The target was a pilus assembly protein from Verrucomicrobiae, possibly a single domain of it, and the binder was a 116-residue nanobody. All structures and binding outcomes here are computational predictions, and none was measured in an assay.

Target sequence: MKHAVLLDTGPLVALLDRRDQWHAWAKDAAKQVRLPWLTTEAILTEACFLLASHSDALKQIEAYASRGAFQLLPLTADALRTALSIMRKYADVPMSFADASLVLNSELQPQASIFTLDSDFSIYRRQDGTPLQLLAPFAA

Starting nanobody, numbered sequentially along the chain: EVQLVESGGGLVQAGGSLRLFCAASGFTVSDYIIAWLRQAPGKRREWVALINQRGITNYADSVKDRFTISRDNAKNTVSLQMNSLKPEDTAIYFCARWLRRDFDLWGQGTQVTVSS

Modelled complex:
């Protein structure tokens, strides 16, 4: 059956940009993914920035949003503190705030896989030390 | 200094087989995700196959069951066995190292031409 996911920037960009080398993979992977996509404002900020030169991409994001395709997970004060703590832990990798926003939410949404093209998610760990569950071309 | 060098390209008849090699220097291939990508004339570059640090492999649908990626840690190489080749497999084939969000190191490419 379809998987619940925490949506990262990479697959969203790849899905909406036909020129992306991962476009075909992202389209196929998205067929396996349950809506709504869980994500955060930080991820959408990155995606909208990267797609700013694509005239139809922002329109497509708006269309997805209008259909309720995105469920935005809130950035509470506690979530902010947790995200910054995770970023300090992984300073040498490193970790962006957008990445941290997904990692912290993987604890609250343990059934969801992180839908990503960023191999650094193979390095990050849950609080209990176990690997994150990933939907990615490089993961089993 | 880090480098990837492809070899093994050439001309082959449809239905034939060819094996490509990607030799790495300056780093250990098993520490990274290594991928093969290809670019046909007038088309965009597309991924073909990858192998991760644990030896897990994945393939584009267009080559699944015909191509096999493998890694030889002793020789520090990654190879792509291509069977049942079709004219649409004609392309320049690149190996690349994946780092974080993008490919940070590319080989020069090797031409594969499949005649009908």
């Amino acid at each position: 059956m379809k998987h619940a996911v925490l949506l990262d920037t990479g697959p969203l960009v790849a899905l909406l940009d036909r020129r992306d080398q991962w476009h075909a993979w992202a389209k196929d992977a998205a067929k396996q993914v349950r809506l709504p996509w869980l994500t955060t404002e930080a991820i959408l900020t990155e995606a909208c920035f990267l797609l700013a030169s694509h005239s139809d991409a922002l329109k497509q994001i708006e269309a997805y949003a209008s259909r309720g395709a995105f469920q935005l997970l809130p950035l509470t004060a506690d979530a902010l503190r947790t995200a910054l703590s995770i970023m300090r832990k992984y300073a040498d990798v490193p970790m962006s705030f957008a990445d941290a926003s997904l990692v912290l939410n993987s604890e609250l949404q343990p059934q969801a896989s992180i839908f990503t093209l960023d191999s650094d998610f193979s390095i990050y760990r849950r609080q209990d030390g176990t690997p994150l569950q990933l939907l990615a071309p490089f993961a089993a | 200094e880090v480098q990837l060098v492809e070899s093994g390209g050439g001309l082959v008849q449809a239905g034939g087989s060819l094996r490509l090699f990607c030799a790495a220097s300056g780093f250990t291939v098993s520490d990274y995700i290594i991928a093969w990508l290809r670019q046909a004339p007038g088309k965009r570059r597309e991924w073909v196959a990858l192998i991760n640090q644990r030896g897990i492999t994945n393939y584009a649908d267009s080559v699944k069951d015909r191509f096999t990626i493998s890694r030889d840690n002793a020789k520090n190489t990654v190879s792509l066995q291509m069977n049942s080749l079709k004219p649409e497999d004609t392309a320049i084939y690149f190996c690349a190292r994946w780092l974080r969000r993008d490919f940070d190191l590319w080989g020069q490419g090797t031409q594969v031409t499949v005649s009908s």

In the starting model, CDR3 made the main charged contact: binder Arg101 formed salt bridges with target Glu46, Asp99 and Asp118. Beside it, the main chain of Arg100 hydrogen-bonded to target Ser119. Binder Trp47, Trp98 and Phe103 gathered around target Trp22, while Ile33, Leu50, Asn52, Ile56 and Asn58 met the target's C-terminal loop, from Pro137 to Ala140. Two framework residues lay near like charges, Arg44 by target Arg19 and Asp61 by target Asp28. This design was the first baseline, meaning the best design so far, on which each variant was built.

## Variant 1

In the p.Arg54Ser/p.Thr57Ile/p.Phe103Val variant, the binder's predicted hold on the target was weaker, and no reliable pose emerged. CDR2 positions 54 and 57 had made no lasting contact, whereas Phe103 had rested against target Gln21 and Trp22. Losing that ring was a plausible cause, though the substitutions were not separated.

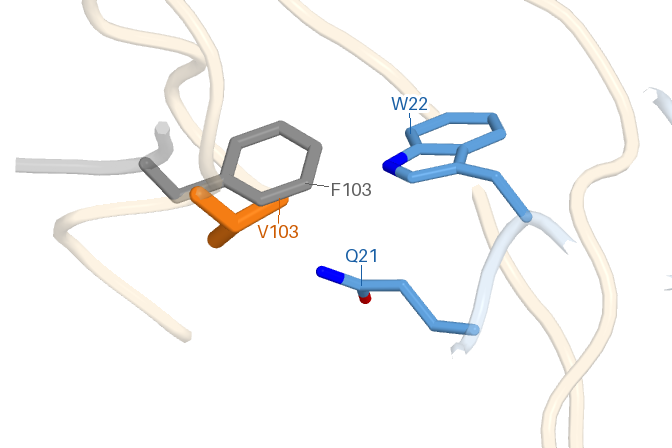
p.Phe103Val beside target Gln21 and Trp22, with the old side chain gray, the new one orange and target residues blue. In every panel, a dashed line is a polar contact in that particular model; only those that persist from model to model count as bonds in the text.

## Variant 2

With p.Arg100His/p.Arg101Asn, predicted recognition of the target was poorer than in the baseline, and the binder's placement was uncertain. Neutral Asn101 could not replace arginine's salt bridges to three target carboxylates. That probably mattered, although His100 may have contributed.

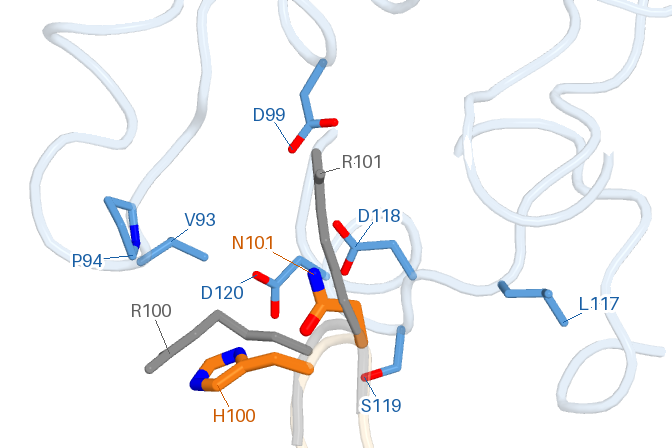
p.Arg100His/p.Arg101Asn near target Asp99, Asp118, Ser119 and Asp120.

## Variant 3

Modelling p.Asn52Ser suggested better binding, and this became the baseline. In CDR2, Asn52 had hydrogen-bonded to the backbone of target Phe138, which the shorter serine only grazed. The bond was evidently dispensable, but the contacts did not explain the gain.

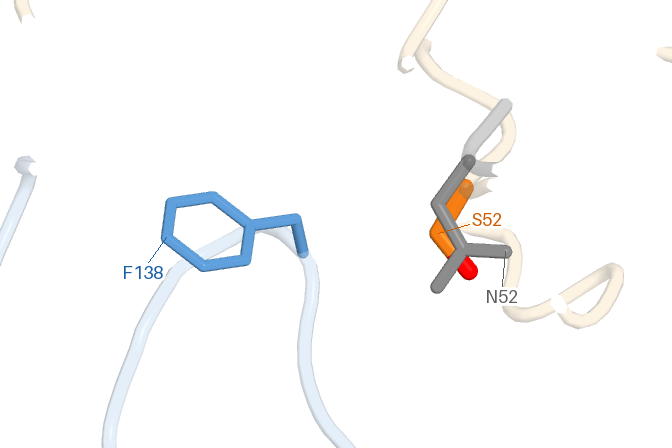
p.Asn52Ser beside target Phe138.

## Variant 4

For p.Arg100Gly, predicted affinity rose, and the substitution was carried forward. In the baseline, Arg100 had formed a salt bridge with target Asp120. Glycine gave this up but kept both hydrogen bonds to target Ser119, which needed only the binder's main chain. Its flexibility may have let CDR3 settle more comfortably.

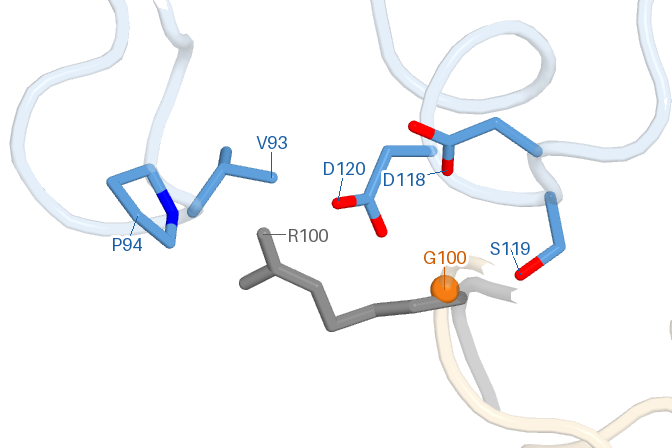
p.Arg100Gly near target Asp118, Ser119 and Asp120.

## Variant 5

Bearing p.Ile33Trp/p.Leu50Val/p.Arg54Lys, the binder was predicted to bind far less strongly and had no dependable pose. Ile33 in CDR1 and Leu50 in CDR2 had both lain against target Phe138, with Leu50 also reaching Pro137. Enlarging one and shortening the other may have spoiled that fit. Arg54 had made no persistent contact.

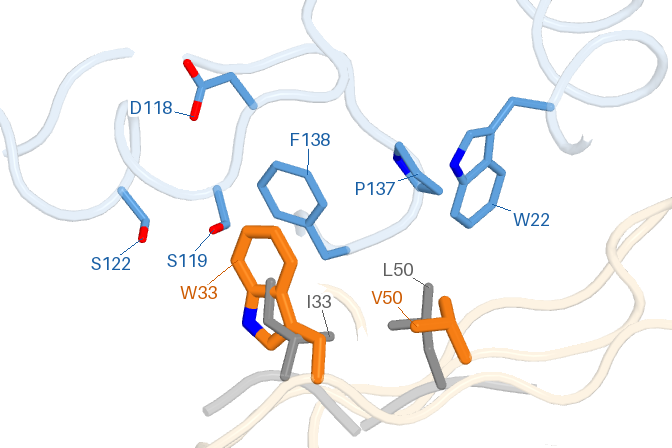
p.Ile33Trp/p.Leu50Val near target Trp22, Pro137 and Phe138.

## Variant 6

In the p.Phe103Ala variant, the modelled hold on the target was far weaker, with no settled binding position. This substitution isolated position 103. A methyl group could hardly cover target Gln21 and Trp22 as the ring had, which supported the reading of variant 1.

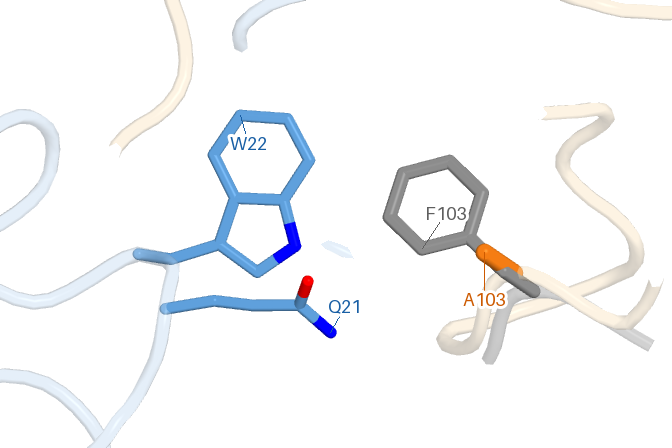
p.Phe103Ala beside target Gln21 and Trp22.

## Variant 7

With p.Ile33Asn/p.Arg54Leu, computed recognition was far poorer than in the baseline. Asn33 still touched target Phe138, and position 54 stayed out of steady contact, so the contacts alone did not account for the drop. A polar amide may have been a poorer partner for the phenyl ring than isoleucine.

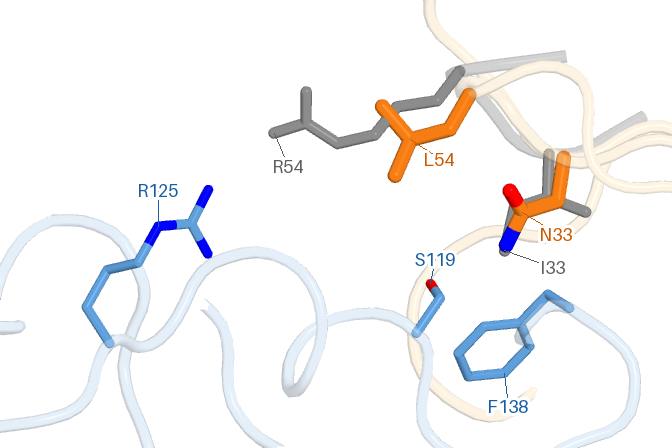
p.Ile33Asn/p.Arg54Leu with target Ser119, Arg125 and Phe138.

## Variant 8

Modelling p.Ile33Arg/p.Asn58Met/p.Gly100Val suggested far poorer binding and left the pose unresolved. Arginine put a charge where Ile33 had met target Phe138, and methionine could not reproduce Asn58's hydrogen bond to the backbone of target Pro137. Valine may also have stiffened the loop beside target Ser119. Any of the three could have been responsible.

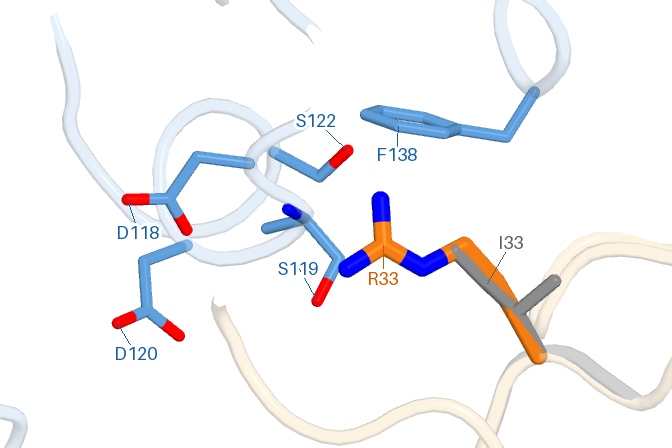
p.Ile33Arg, with the variant laid onto the earlier design's pose, near target Ser119, Asp120 and Phe138.

## Variant 9

For p.Ile33Lys, predicted affinity fell sharply, and the binder could not be placed reliably. This time position 33 had changed alone. A long, charged side chain apparently could not stand in for compact, hydrophobic isoleucine against target Phe138.

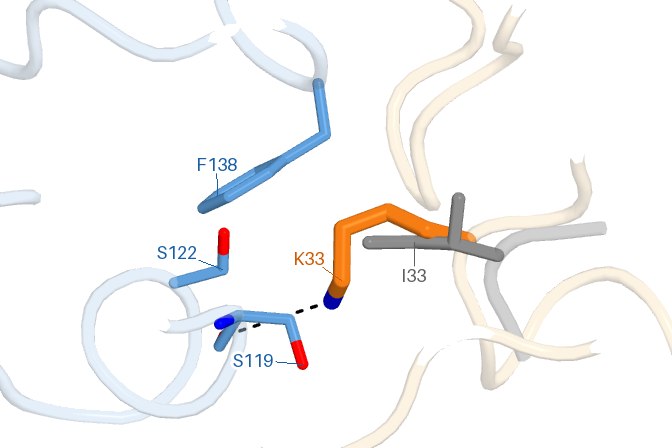
p.Ile33Lys near target Ser119, Ser122 and Phe138.

## Variant 10

Bearing p.Leu50Val/p.Trp98Val/p.Phe103His, the binder was expected to bind much less strongly, and its orientation was uncertain. Trp98 had spanned target Trp22, Leu117, Pro137 and Phe138, with Leu50 and Phe103 covering parts of the same patch. All three replacements were smaller, and histidine was more polar, so lost hydrophobic packing was a likely explanation.

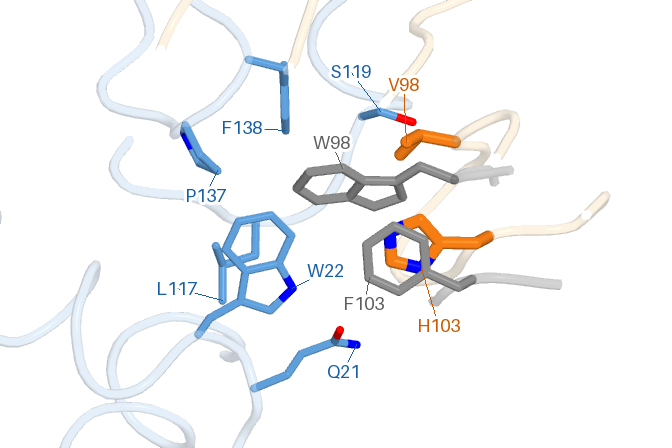
p.Trp98Val/p.Phe103His near target Gln21, Trp22, Leu117 and Phe138.

## Variant 11

In the p.Trp98Tyr/p.Phe103Trp variant, the predicted hold on the target was stronger, and both substitutions entered the baseline. Tyr98 kept contact with target Trp22 and Phe138, touched Ser119, and traded packing against Leu117 and Pro137 for a hydrogen bond to the Leu117 backbone. Trp103 retained phenylalanine's contacts and added a hydrogen bond to target Gln21. Rings with polar groups seemed to suit this patch, though neither was tested alone.

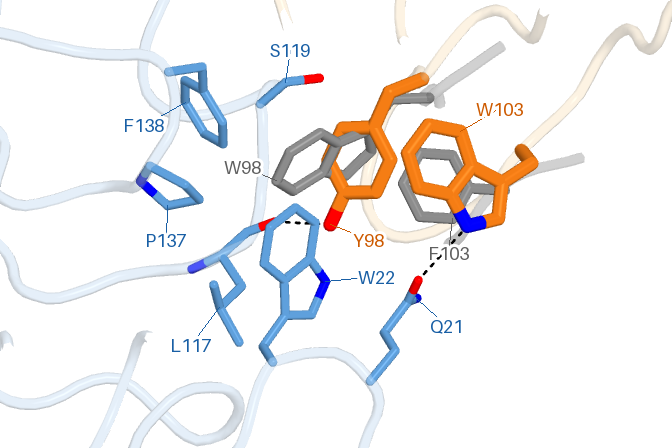
p.Trp98Tyr/p.Phe103Trp near target Gln21, Trp22, Leu117 and Phe138.

## Variant 12

With p.Ser30Arg, predicted recognition was about equal to that of the baseline, which was retained. Neither side chain at this CDR1 position engaged the target steadily, so the added charge had no evident partner.

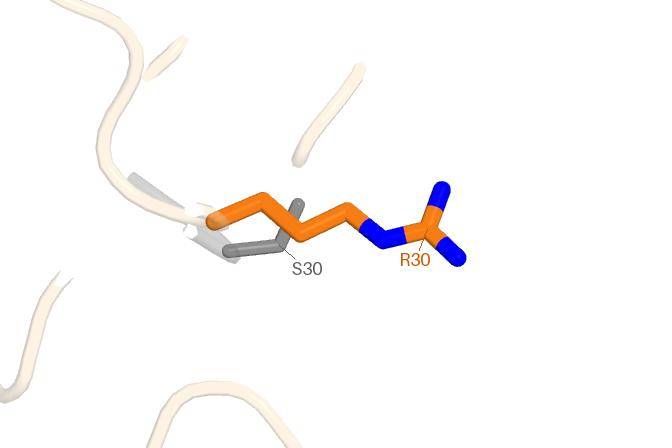
p.Ser30Arg, with no target residue close enough to be drawn.

## Variant 13

Modelling p.Ser52Thr/p.Gln53Glu/p.Arg54Gly suggested better binding, and all three were carried forward. Ser52 had by now settled against target Phe138, and threonine kept that contact. Position 53 stayed out of contact. Gly54 removed a positive charge near target Arg125, possibly relieving repulsion, although no substitution could be credited individually.

The interface also shifted elsewhere. Binder Leu37 gained packing against target Gln21, Trp47 a main-chain hydrogen bond with Gln21, and Tyr98 a hydrogen bond to target Trp22. Tyr98 lost contact with target Phe138, and the hydrogen bonds from binder Arg44 to target Arg19 and from Trp103 to Gln21 disappeared.

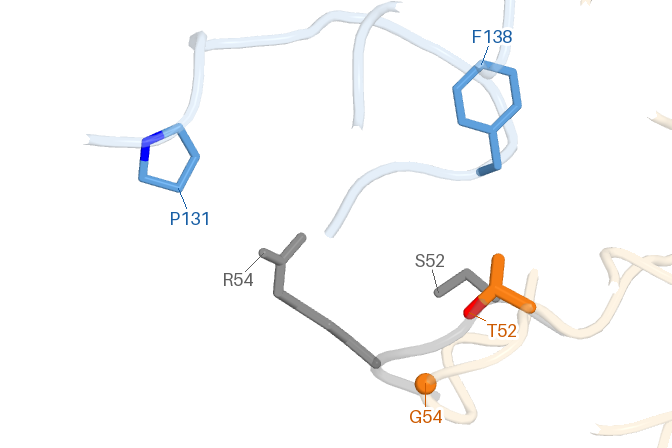
p.Ser52Thr/p.Arg54Gly with target Pro131 and Phe138.

## Variant 14

For p.Ile33Val/p.Thr52Glu/p.Leu99Phe, computed affinity fell steeply, and no convincing pose remained. Ile33 and Thr52 had both leaned on target Phe138, so shortening one and charging the other may have undermined that packing. Leu99 in CDR3 had only brushed target Ser119, and the effect of its bulkier replacement could not be separated.

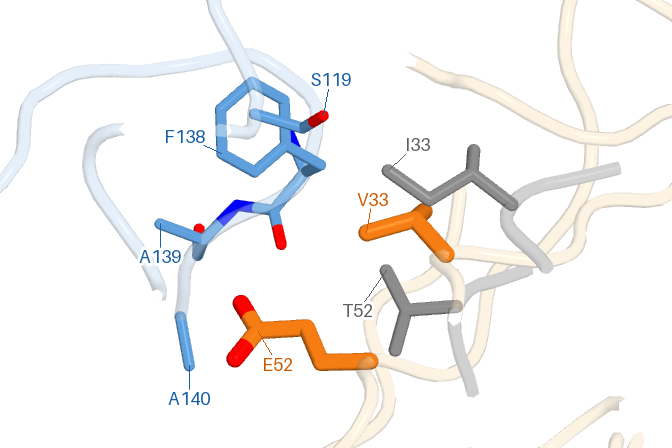
p.Ile33Val/p.Thr52Glu near target Ser119, Phe138, Ala139 and Ala140.

## Variant 15

Bearing p.Ile56Met, the binder was predicted to bind with roughly unchanged strength, and the baseline stood. This CDR2 position moved its contacts from target Ala139 and Ala140 to Phe138 and Ala139, while binder Tyr98 regained Phe138. One set of nonpolar contacts apparently served as well as the other.

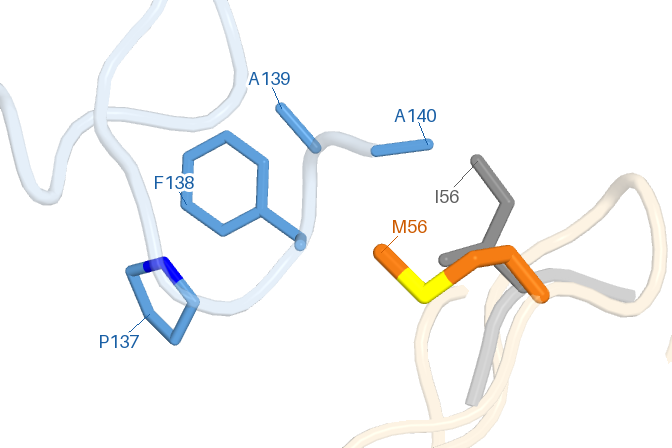
p.Ile56Met beside target Pro137, Phe138, Ala139 and Ala140.

## Variant 16

In the p.Ile33Asp/p.Asn58Asp/p.Gly100Lys variant, the predicted hold was far weaker, and the pose was undetermined. Asp33 brought a charge to the position facing target Phe138, while Asp58 lacked the amide that had presumably donated a hydrogen bond to the backbone of target Pro137. Any attraction between Lys100 and nearby target aspartates was not enough to compensate.

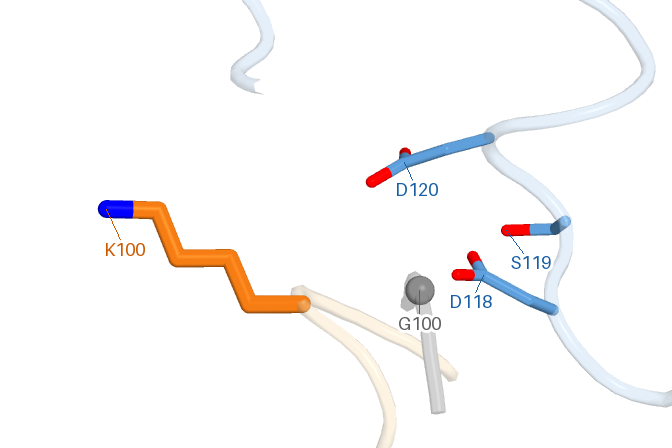
p.Gly100Lys, with the variant laid onto the earlier design's pose, near target Asp118, Ser119 and Asp120.

## Variant 17

With p.Ile56Val, modelled recognition was about equal to that of the baseline, and isoleucine was kept. Valine still touched target Ala140 but no longer Ala139. Together with the methionine result, this suggested that the position tolerated hydrophobic side chains of different sizes.

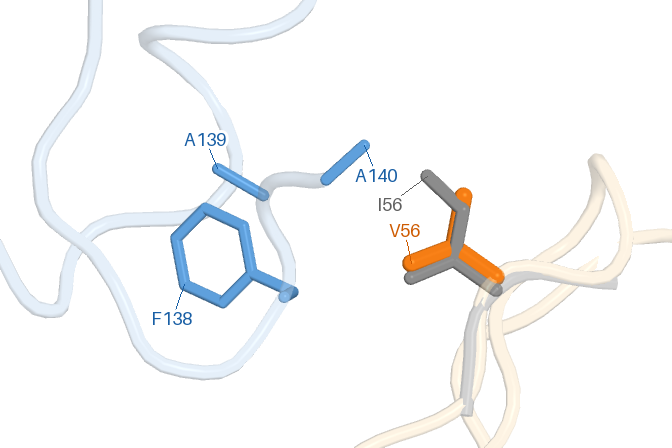
p.Ile56Val beside target Phe138, Ala139 and Ala140.

## Final design and what the target wants

The best design was variant 13, which carried p.Asn52Thr/p.Gln53Glu/p.Arg54Gly/p.Trp98Tyr/p.Arg100Gly/p.Phe103Trp relative to the start. It was predicted to bind far better than the starting nanobody, with a confidently modelled interface.

Final sequence: EVQLVESGGGLVQAGGSLRLFCAASGFTVSDYIIAWLRQAPGKRREWVALITEGGITNYADSVKDRFTISRDNAKNTVSLQMNSLKPEDTAIYFCARYLGRDWDLWGQGTQVTVSS

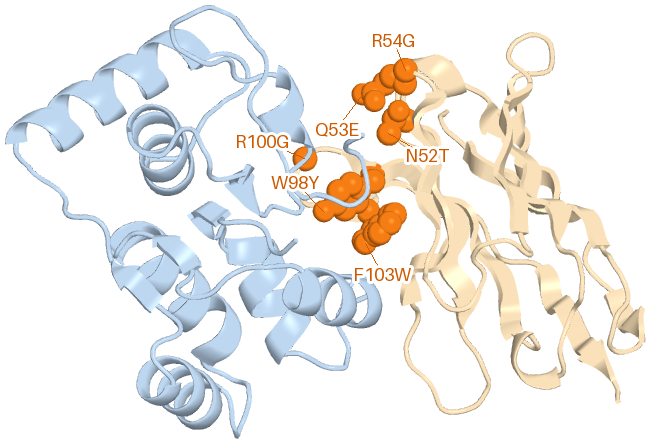
The whole final complex, with the target pale blue, the binder pale orange and side chains that differ from the start as orange spheres.

The predictions favored aromatic coverage of target Gln21 and Trp22, best supplied by binder Tyr98 and Trp103 together, alongside framework Leu37 and Trp47. Around target Pro137 and Phe138, they favored hydrophobic Ile33 and Leu50, with a small, uncharged residue at 52. Every variant that replaced Ile33 fared far worse, though only lysine was tried alone.

The favored designs also kept Arg101 against target Glu46, Asp99 and Asp118, and Asn58 against the Pro137 backbone, but neither was changed in isolation. At position 100, glycine was preferred to arginine and preserved the main-chain bonds to target Ser119. Positions 30 and 56 tolerated the changes tried.

The predictions argued against small side chains at 103 and charge at 33. More tentatively, they disfavored shrinking Leu50, losing the ring at 98 or the charge at 101, and placing a positive residue at 54, near target Arg125.